# Changing a minibinder against a DUF5063 domain-containing protein

The binder covered a mostly helical surface of a DUF5063 domain-containing protein from Bacteroidota. That surface ran from a polar, acidic loop, across exposed aromatic side chains, to a region rich in histidine and carboxylates. The binder was a 71-residue minibinder with three helices at the interface.

Target sequence: MQNLTKEIQSLLESKETQDFLKVARGFIELIESKEIKEKEFYPEIHKKLTELYNVGISLKSVELIHSSEKSEFETVIREKLKEQNVNLISSLGKDCFYWEVFDPTYEKENEPTQGWLVDDVADIYADLKEELYKIDQIGTDEAIEDGLWQLKFGFTSHWGNHCVNAIRALHYIYYDGKTTM

Starting binder: PRSAKERRVLIKKILRYLRRRLRSSREFRFRLKGMTLKEIIKPVLAPFGLDDFLDDFDFDDFDFDEDDFRF

In silico complex, binder last:
Amino acid sequence: MQNLTKEIQSLLESKETQDFLKVARGFIELIESKEIKEKEFYPEIHKKLTELYNVGISLKSVELIHSSEKSEFETVIREKLKEQNVNLISSLGKDCFYWEVFDPTYEKENEPTQGWLVDDVADIYADLKEELYKIDQIGTDEAIEDGLWQLKFGFTSHWGNHCVNAIRALHYIYYDGKTTM
Amino acid sequence: PRSAKERRVLIKKILRYLRRRLRSSREFRFRLKGMTLKEIIKPVLAPFGLDDFLDDFDFDDFDFDEDDFRF
Repeated sequence: MQNLTKEIQSLLESKETQDFLKVARGFIELIESKEIKEKEFYPEIHKKLTELYNVGISLKSVELIHSSEKSEFETVIREKLKEQNVNLISSLGKDCFYWEVFDPTYEKENEPTQGWLVDDVADIYADLKEELYKIDQIGTDEAIEDGLWQLKFGFTSHWGNHCVNAIRALHYIYYDGKTTM
Repeated sequence: PRSAKERRVLIKKILRYLRRRLRSSREFRFRLKGMTLKEIIKPVLAPFGLDDFLDDFDFDDFDFDEDDFRF
């Protein structure tokens, strides 16, 4: 309900942005729901993660028009938010650890590292929630610009990688159990 | 091409993002373990065409404490 500039309003109203926000809000609602049973959690979260990654690919790059060097948003204490998410996710399903290799390109020889499905989902949730607060609650030109910029930047730098790792891990957990061993 | 002011704003937002994630994400710290600060920053700046900026990079010019990026 803010008096937004034409540029920010157009960005916010674009199909790519609206598709992303709808899916991101749906993901948050799934994680915050206390009603979903463990049997239903894997199919739903697996589906939501693929949808989220898909709309993340299509997010527009945001030109920084309203941001300044002094622009900074204190939205949520990330440690506290992540702690709440880890507890919530753990109550809904089993903890799943898996092997991954950071930077899977052949530019370096990297050793396997431990991945953790609960951590993946919690980090995605925290990233999305922080930026949606700027867009939905602060709602100024600067806040919306920053929130959308951070969502695209985070897709390439953080939560997008968590999506891919979680989707892969869920595939093996969910479908390997169905195929024999 | 971006002006000098636009580049400073972008770099500052990226550094704030990295600082926040290094403080709050164990996975992020583990992923970056053993890398120098320039090695951490360069890949993040490259998609924006800013990786050449690292030749003259100084945390103090951007009002950051270099220690905030150690873990």

All structures and outcomes here were computed, and none was measured. Each round changed the best design so far, called the reference, and was compared with it.

## Round 1: R31N

R31, in the binder's second helix, lay against target F102. In the R31N variant, the predicted hold on the target was much weaker. No reliable pose emerged, and the change was dropped. Asparagine may have been too short to replace arginine against the ring.

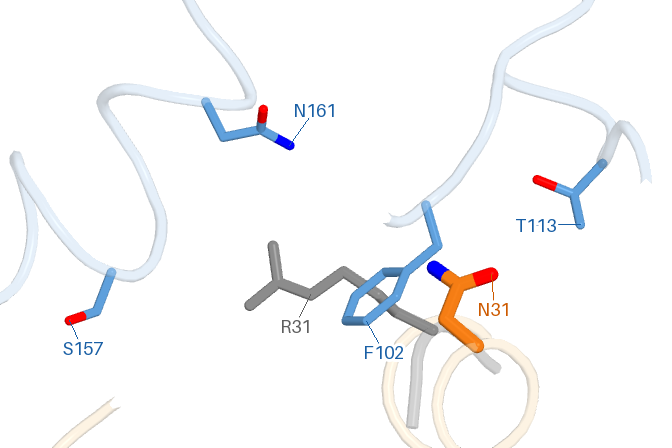
R31N near target F102, T113, S157 and N161, with the old side chain gray, the new one orange and target residues blue. Throughout, dashed lines are the polar contacts of just the one model drawn; the text follows the consensus of the predictions, so the two can differ.

## Round 2: V9P, K12P and R16Q

In the binder's first helix, V9 touched target S67, S68 and E69, and K12 touched E69. R16 hydrogen-bonded to the backbone of target E69 and S71 and formed a salt bridge with E72. Given all three changes, the binder was expected to bind far worse, and they were discarded.

The model could not place this variant with confidence. Prolines disrupt helices and glutamine cannot form a salt bridge, but no single change could be blamed.

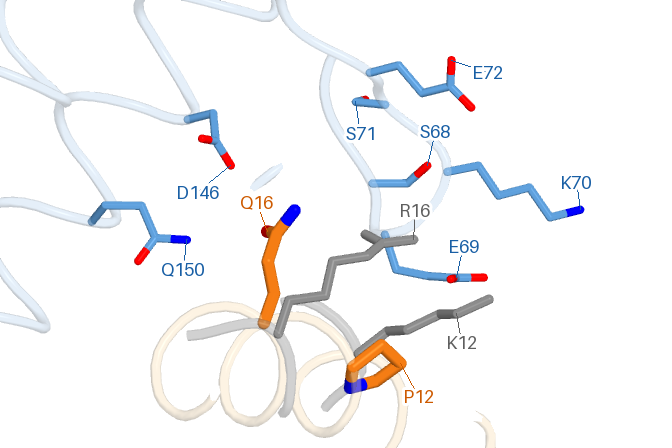
R16Q and K12P near target S68, E69, S71 and E72.

## Round 3: R31K

Binder R31 still rested on target F102. With R31K, predicted binding deteriorated, and arginine stayed. The pose was again uncertain. Lysine's length and charge may explain why it cost less than asparagine, but it lacks the flat guanidinium group that can stack on a ring.

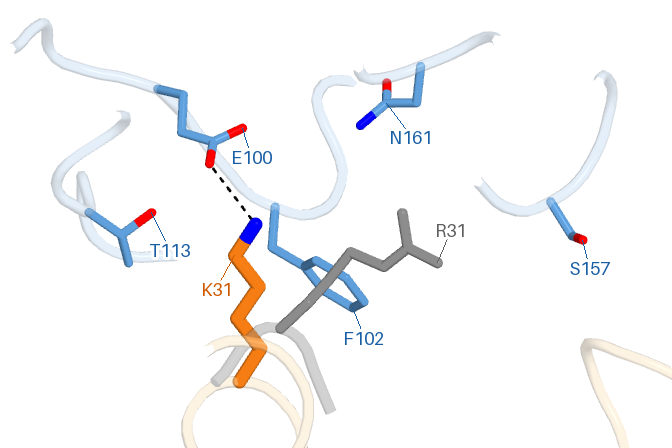
R31K near target E100, F102 and S157.

## Round 4: Y17F

Y17, in the binder's first helix, touched target F153 and G154. Y17F strongly favored binding in the model and became the reference.

F17 kept those contacts and also reached target S157 and H158, while binder S25 settled against H158. Losing the hydroxyl probably let the ring sit more snugly, without the cost of burying a polar group.

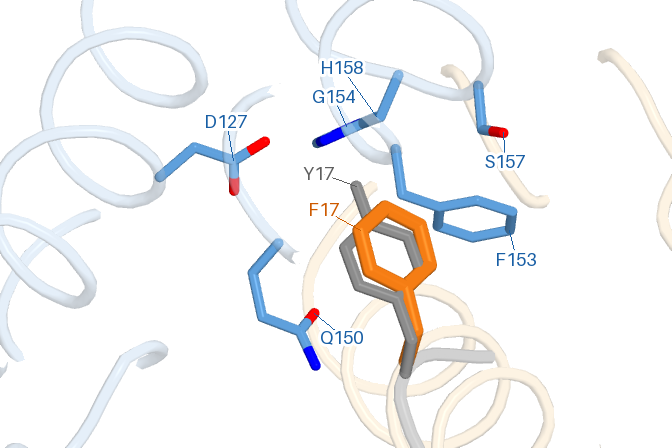
Y17F near target F153, G154, S157 and H158.

## Round 5: F28L

F28, in the binder's second helix, leaned on target H158. The F28L variant had a far weaker predicted hold and was set aside.

L28 made no lasting target contact. Binder S25 also lost H158, and binder E27 lost a hydrogen bond to target N161 and came near the like-charged D119. The ring apparently steadied this whole segment.

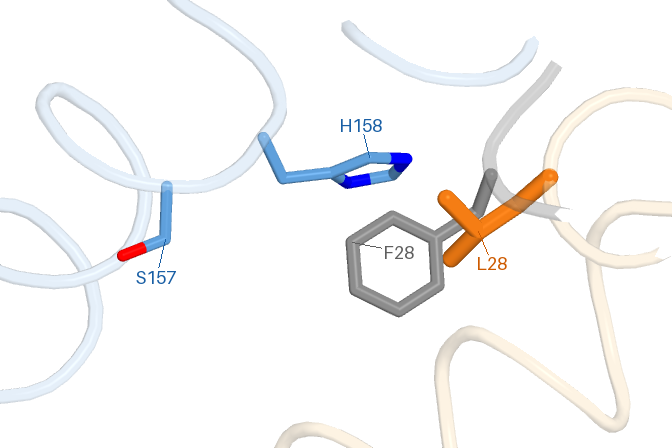
F28L near target S157 and H158.

## Round 6: F17L

Binder F17 covered target F153, G154, S157 and H158. Given F17L, the binder was predicted to bind much worse, so phenylalanine remained. No trustworthy pose was found. Since tyrosine had also fared better than leucine, the site seemed to need a flat ring.

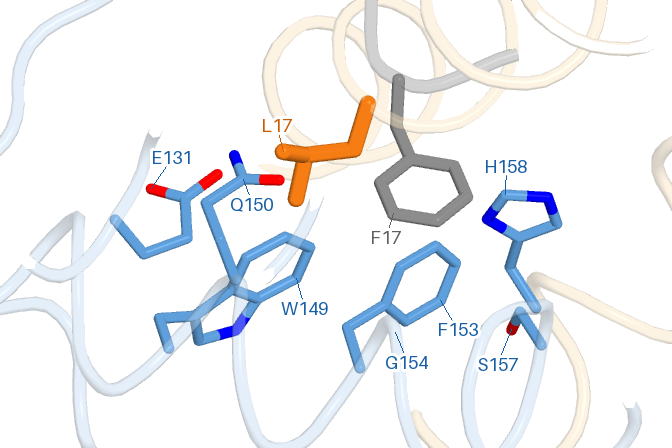
F17L laid onto the earlier design's pose, near target F153, G154, S157 and H158.

## Round 7: R31L

In this reference, binder R31 touched target F102 and hydrogen-bonded to the S157 backbone. With R31L, modelled binding fell sharply, and the change was rejected.

L31 still touched F102 but could not make the hydrogen bond. Binder F17 lost target S157, and binder S25 lost target H158. Nonpolar contact alone seemed no substitute for arginine's reach and flat, charged tip.

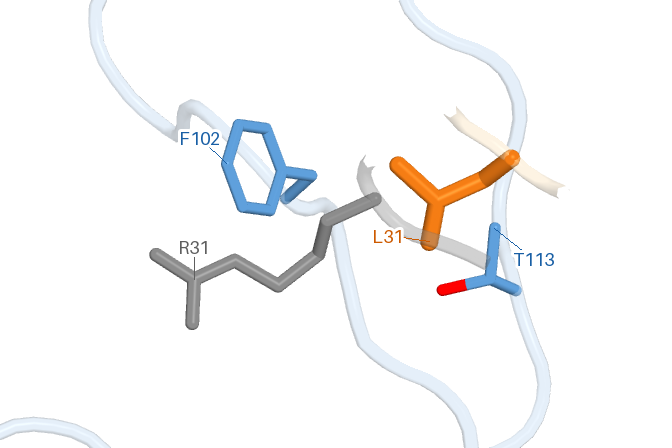
R31L near target F102 and T113, with the old binder laid onto the new pose.

## Round 8: E27Y

E27, in the binder's second helix, hydrogen-bonded to target N161 and H162 and pressed against the latter. E27Y favored predicted binding and joined the reference.

Y27 lay against target F102, N161 and H162 and kept a hydrogen bond to N161. Binder R31 gained a salt bridge with target D103, though binder R20 drew near the positive target R78. Tyrosine probably helped by adding packing surface and removing a negative charge from an acidic neighborhood.

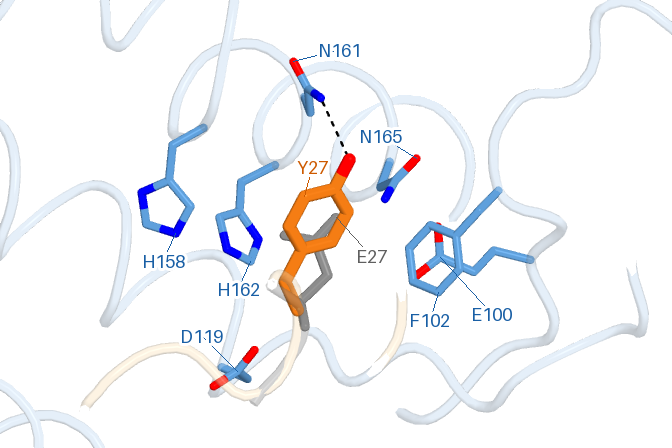
E27Y near target E100, F102, N161 and H162.

## Round 9: F30R, V44L and F48L

Binder F30, in the second helix, touched target F102, while V44 and F48, in the third, touched target F153. In the combined variant, the computed hold was stronger, and all three changes were carried forward.

R30 stayed on F102 and hydrogen-bonded to the backbone of target Q114, as binder R26 lost its own bond there. L44 kept F153, and L48 only grazed target W149 and F153. Arginine's mix of packing and hydrogen bonding may have helped, but no change was tested alone.

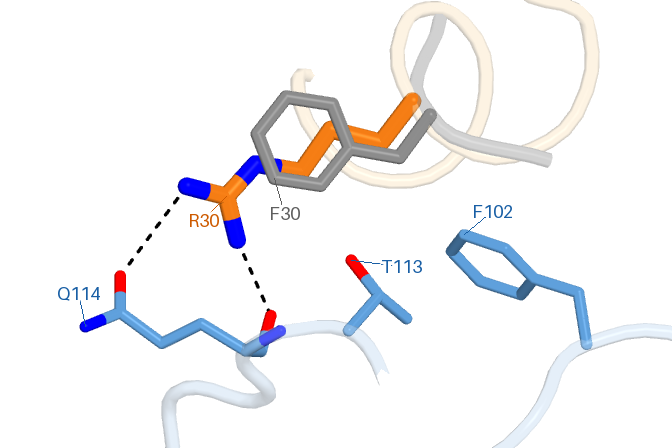
F30R near target F102, T113 and Q114.

## Round 10: S24R

S24, ending the binder's first helix, touched and hydrogen-bonded to target R78, and its backbone bonded to target K82. Given S24R, the binder was expected to bind about as before, and the reference stood.

R24 instead touched target A126 and formed a salt bridge with D127, while binder R20 lost target R78. Gains and losses apparently cancelled.

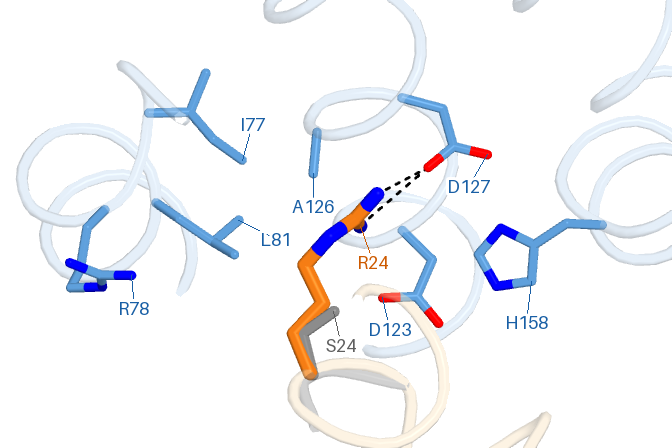
S24R near target R78, A126 and D127.

## Round 11: S25H

S25, in the binder loop after the first helix, hydrogen-bonded to target D123 and H158 and nestled against H158. With S25H, predicted binding deteriorated greatly, so serine stayed.

H25 bonded to target R78 and D123 but left H158, and binder Y27 lost its contact with target F102 and its bond to N161. The larger side chain probably displaced the neighboring helix.

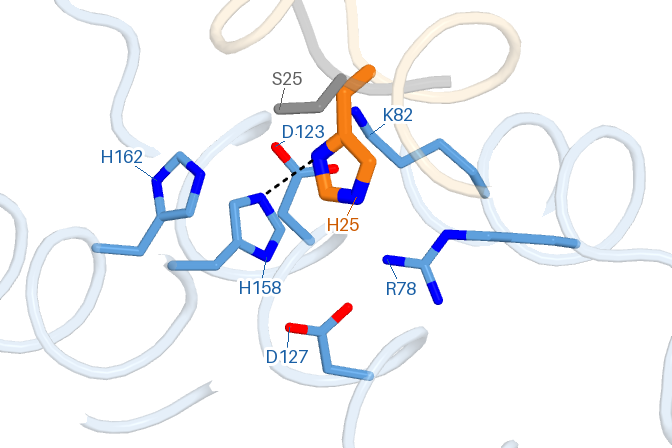
S25H near target R78, D123 and H158.

## Round 12: V9I

Binder V9 sat against target S67, S68 and E69. V9I had a neutral influence on modelled binding and was not kept. I9 touched the same residues, suggesting that this polar loop had little use for an extra methyl group.

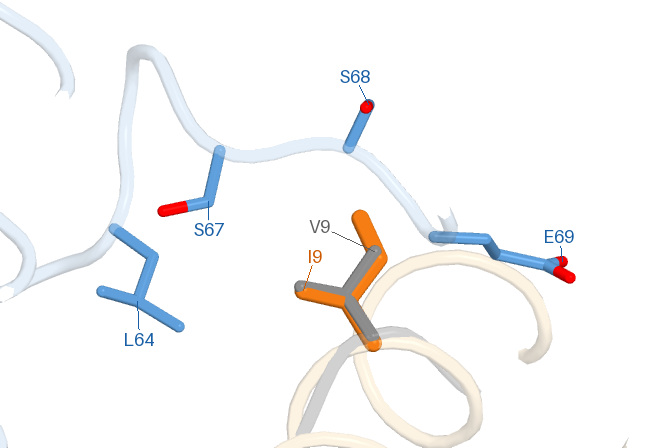
V9I near target S67, S68 and E69.

## Round 13: K12A

Binder K12 touched target E69 and hydrogen-bonded to its backbone. In the K12A variant, the predicted hold was essentially unchanged, and the reference remained.

A12 still touched E69, without the bond. Binder V9 and I14 lost some packing, while R20, R21 and R23 gained some. The lysine's bond seemed dispensable.

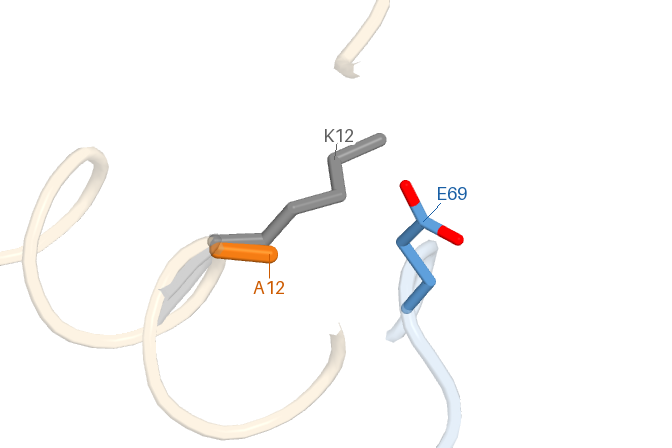
K12A beside target E69.

## Round 14: L10I

L10, in the binder's first helix, packed against target L64 and W149. Given L10I, the binder was predicted to bind about equally well, and leucine was retained.

I10 only brushed those residues, and binder I14 lost target W149. The contacts did not explain why this cost so little.

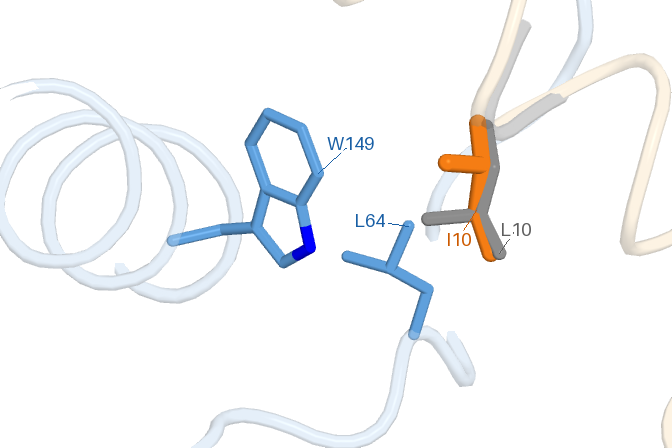
L10I near target L64 and W149.

## Round 15: S24Y

Binder S24 still engaged target R78 and K82. With S24Y, computed binding held steady, and the change was not adopted.

Y24 kept the backbone bond to K82, touched target K82 and A126, and hydrogen-bonded to D127. Binder F17 lost target H158, and binder R20 lost target R78. As with arginine, a large side chain seemed merely to trade contacts.

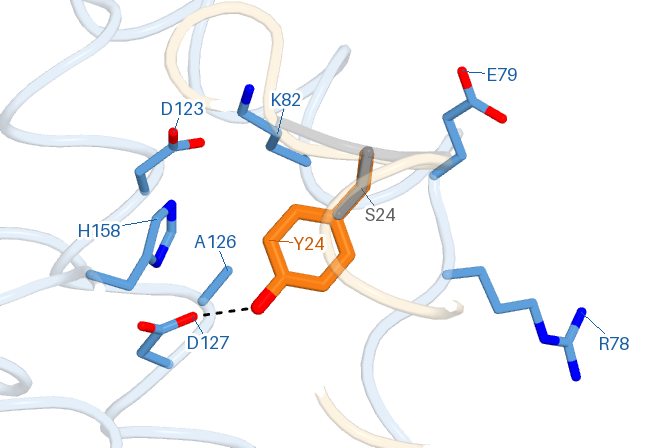
S24Y near target R78, K82, A126 and D127.

## Round 16: K5R

K5, early in the binder's first helix, had no consistent target contact. K5R was neutral for predicted binding and was left out. R5 just grazed target S68, probably too peripheral a contact to matter.

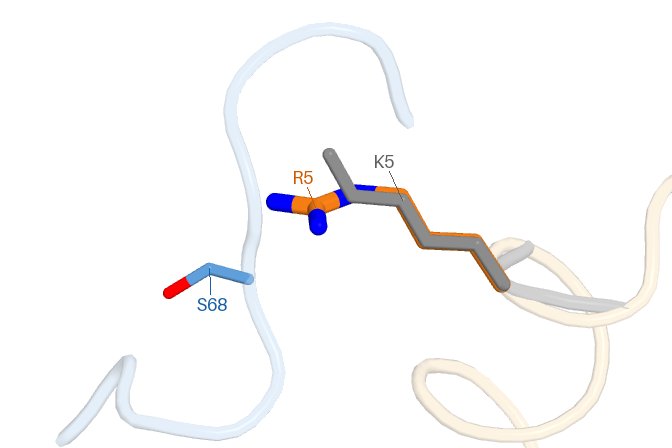
K5R beside target S68.

## Round 17: F17L

Binder F17 still spanned target F153, G154, S157 and H158, now in a reference carrying the changes from rounds 8 and 9. In the F17L variant, the modelled hold was far weaker, and F17 stayed. Again no dependable pose emerged, suggesting that the gains elsewhere could not replace this ring.

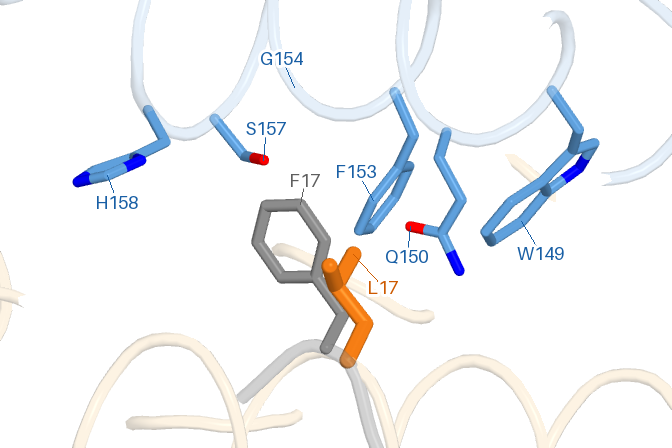
F17L near target F153, G154, S157 and H158.

## Round 18: R8Q

R8, in the binder's first helix, lay against target E69 and formed a salt bridge with it. Given R8Q, the binder was expected to bind worse, and the change was dropped. Q8 had no persistent target contact, so the charge pairing had probably helped secure this end of the helix.

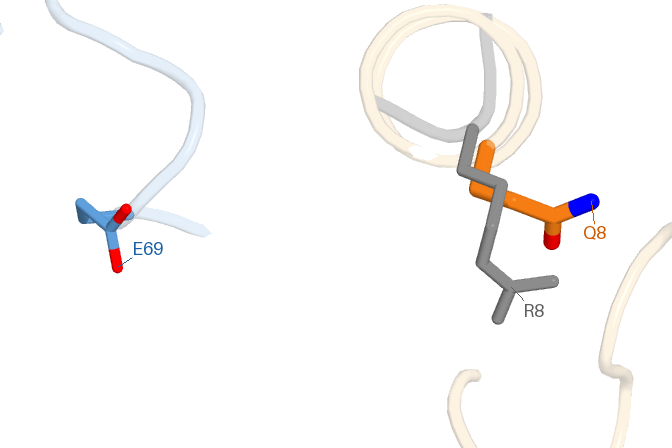
R8Q beside target E69.

## The overall best design

The best design came from round 9 and carried Y17F, E27Y, F30R, V44L and F48L. Its predicted binding was far better than the starting binder's, and its interface was modelled with confidence.

Final binder: PRSAKERRVLIKKILRFLRRRLRSSRYFRRRLKGMTLKEIIKPLLAPLGLDDFLDDFDFDDFDFDEDDFRF

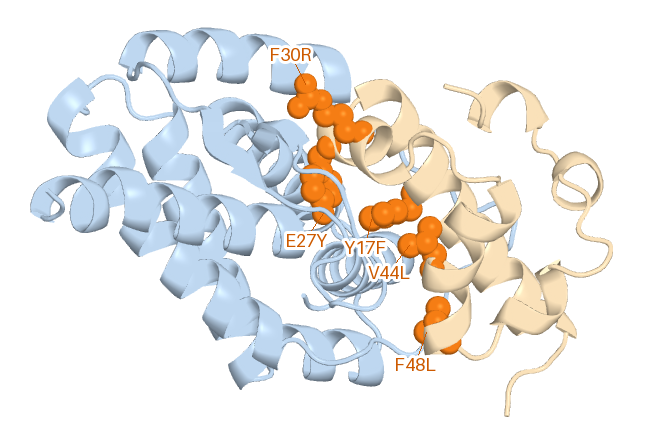
The final complex, with the target pale blue, the binder pale orange and side chains that differ from the start as orange spheres.

## What this target wants from a binder

The predictions favored an aromatic core: phenylalanine at binder position 17 over target F153 to H158, another at 28 against target H158, and tyrosine at 27 against target F102, N161 and H162. They also favored a small serine at 25 by target D123 and H158, arginine at 31 on target F102, and arginine at 8 paired with target E69. Binder R30, L44 and L48 were supported only as a group, while positions 5, 9, 10, 12 and 24 tolerated the single changes tried.

The predictions argued against leucine at binder positions 17 or 28, histidine at 25, glutamine at 8 and every replacement tried at 31. Prolines in the first helix also looked risky, though they were tested only alongside the loss of binder R16.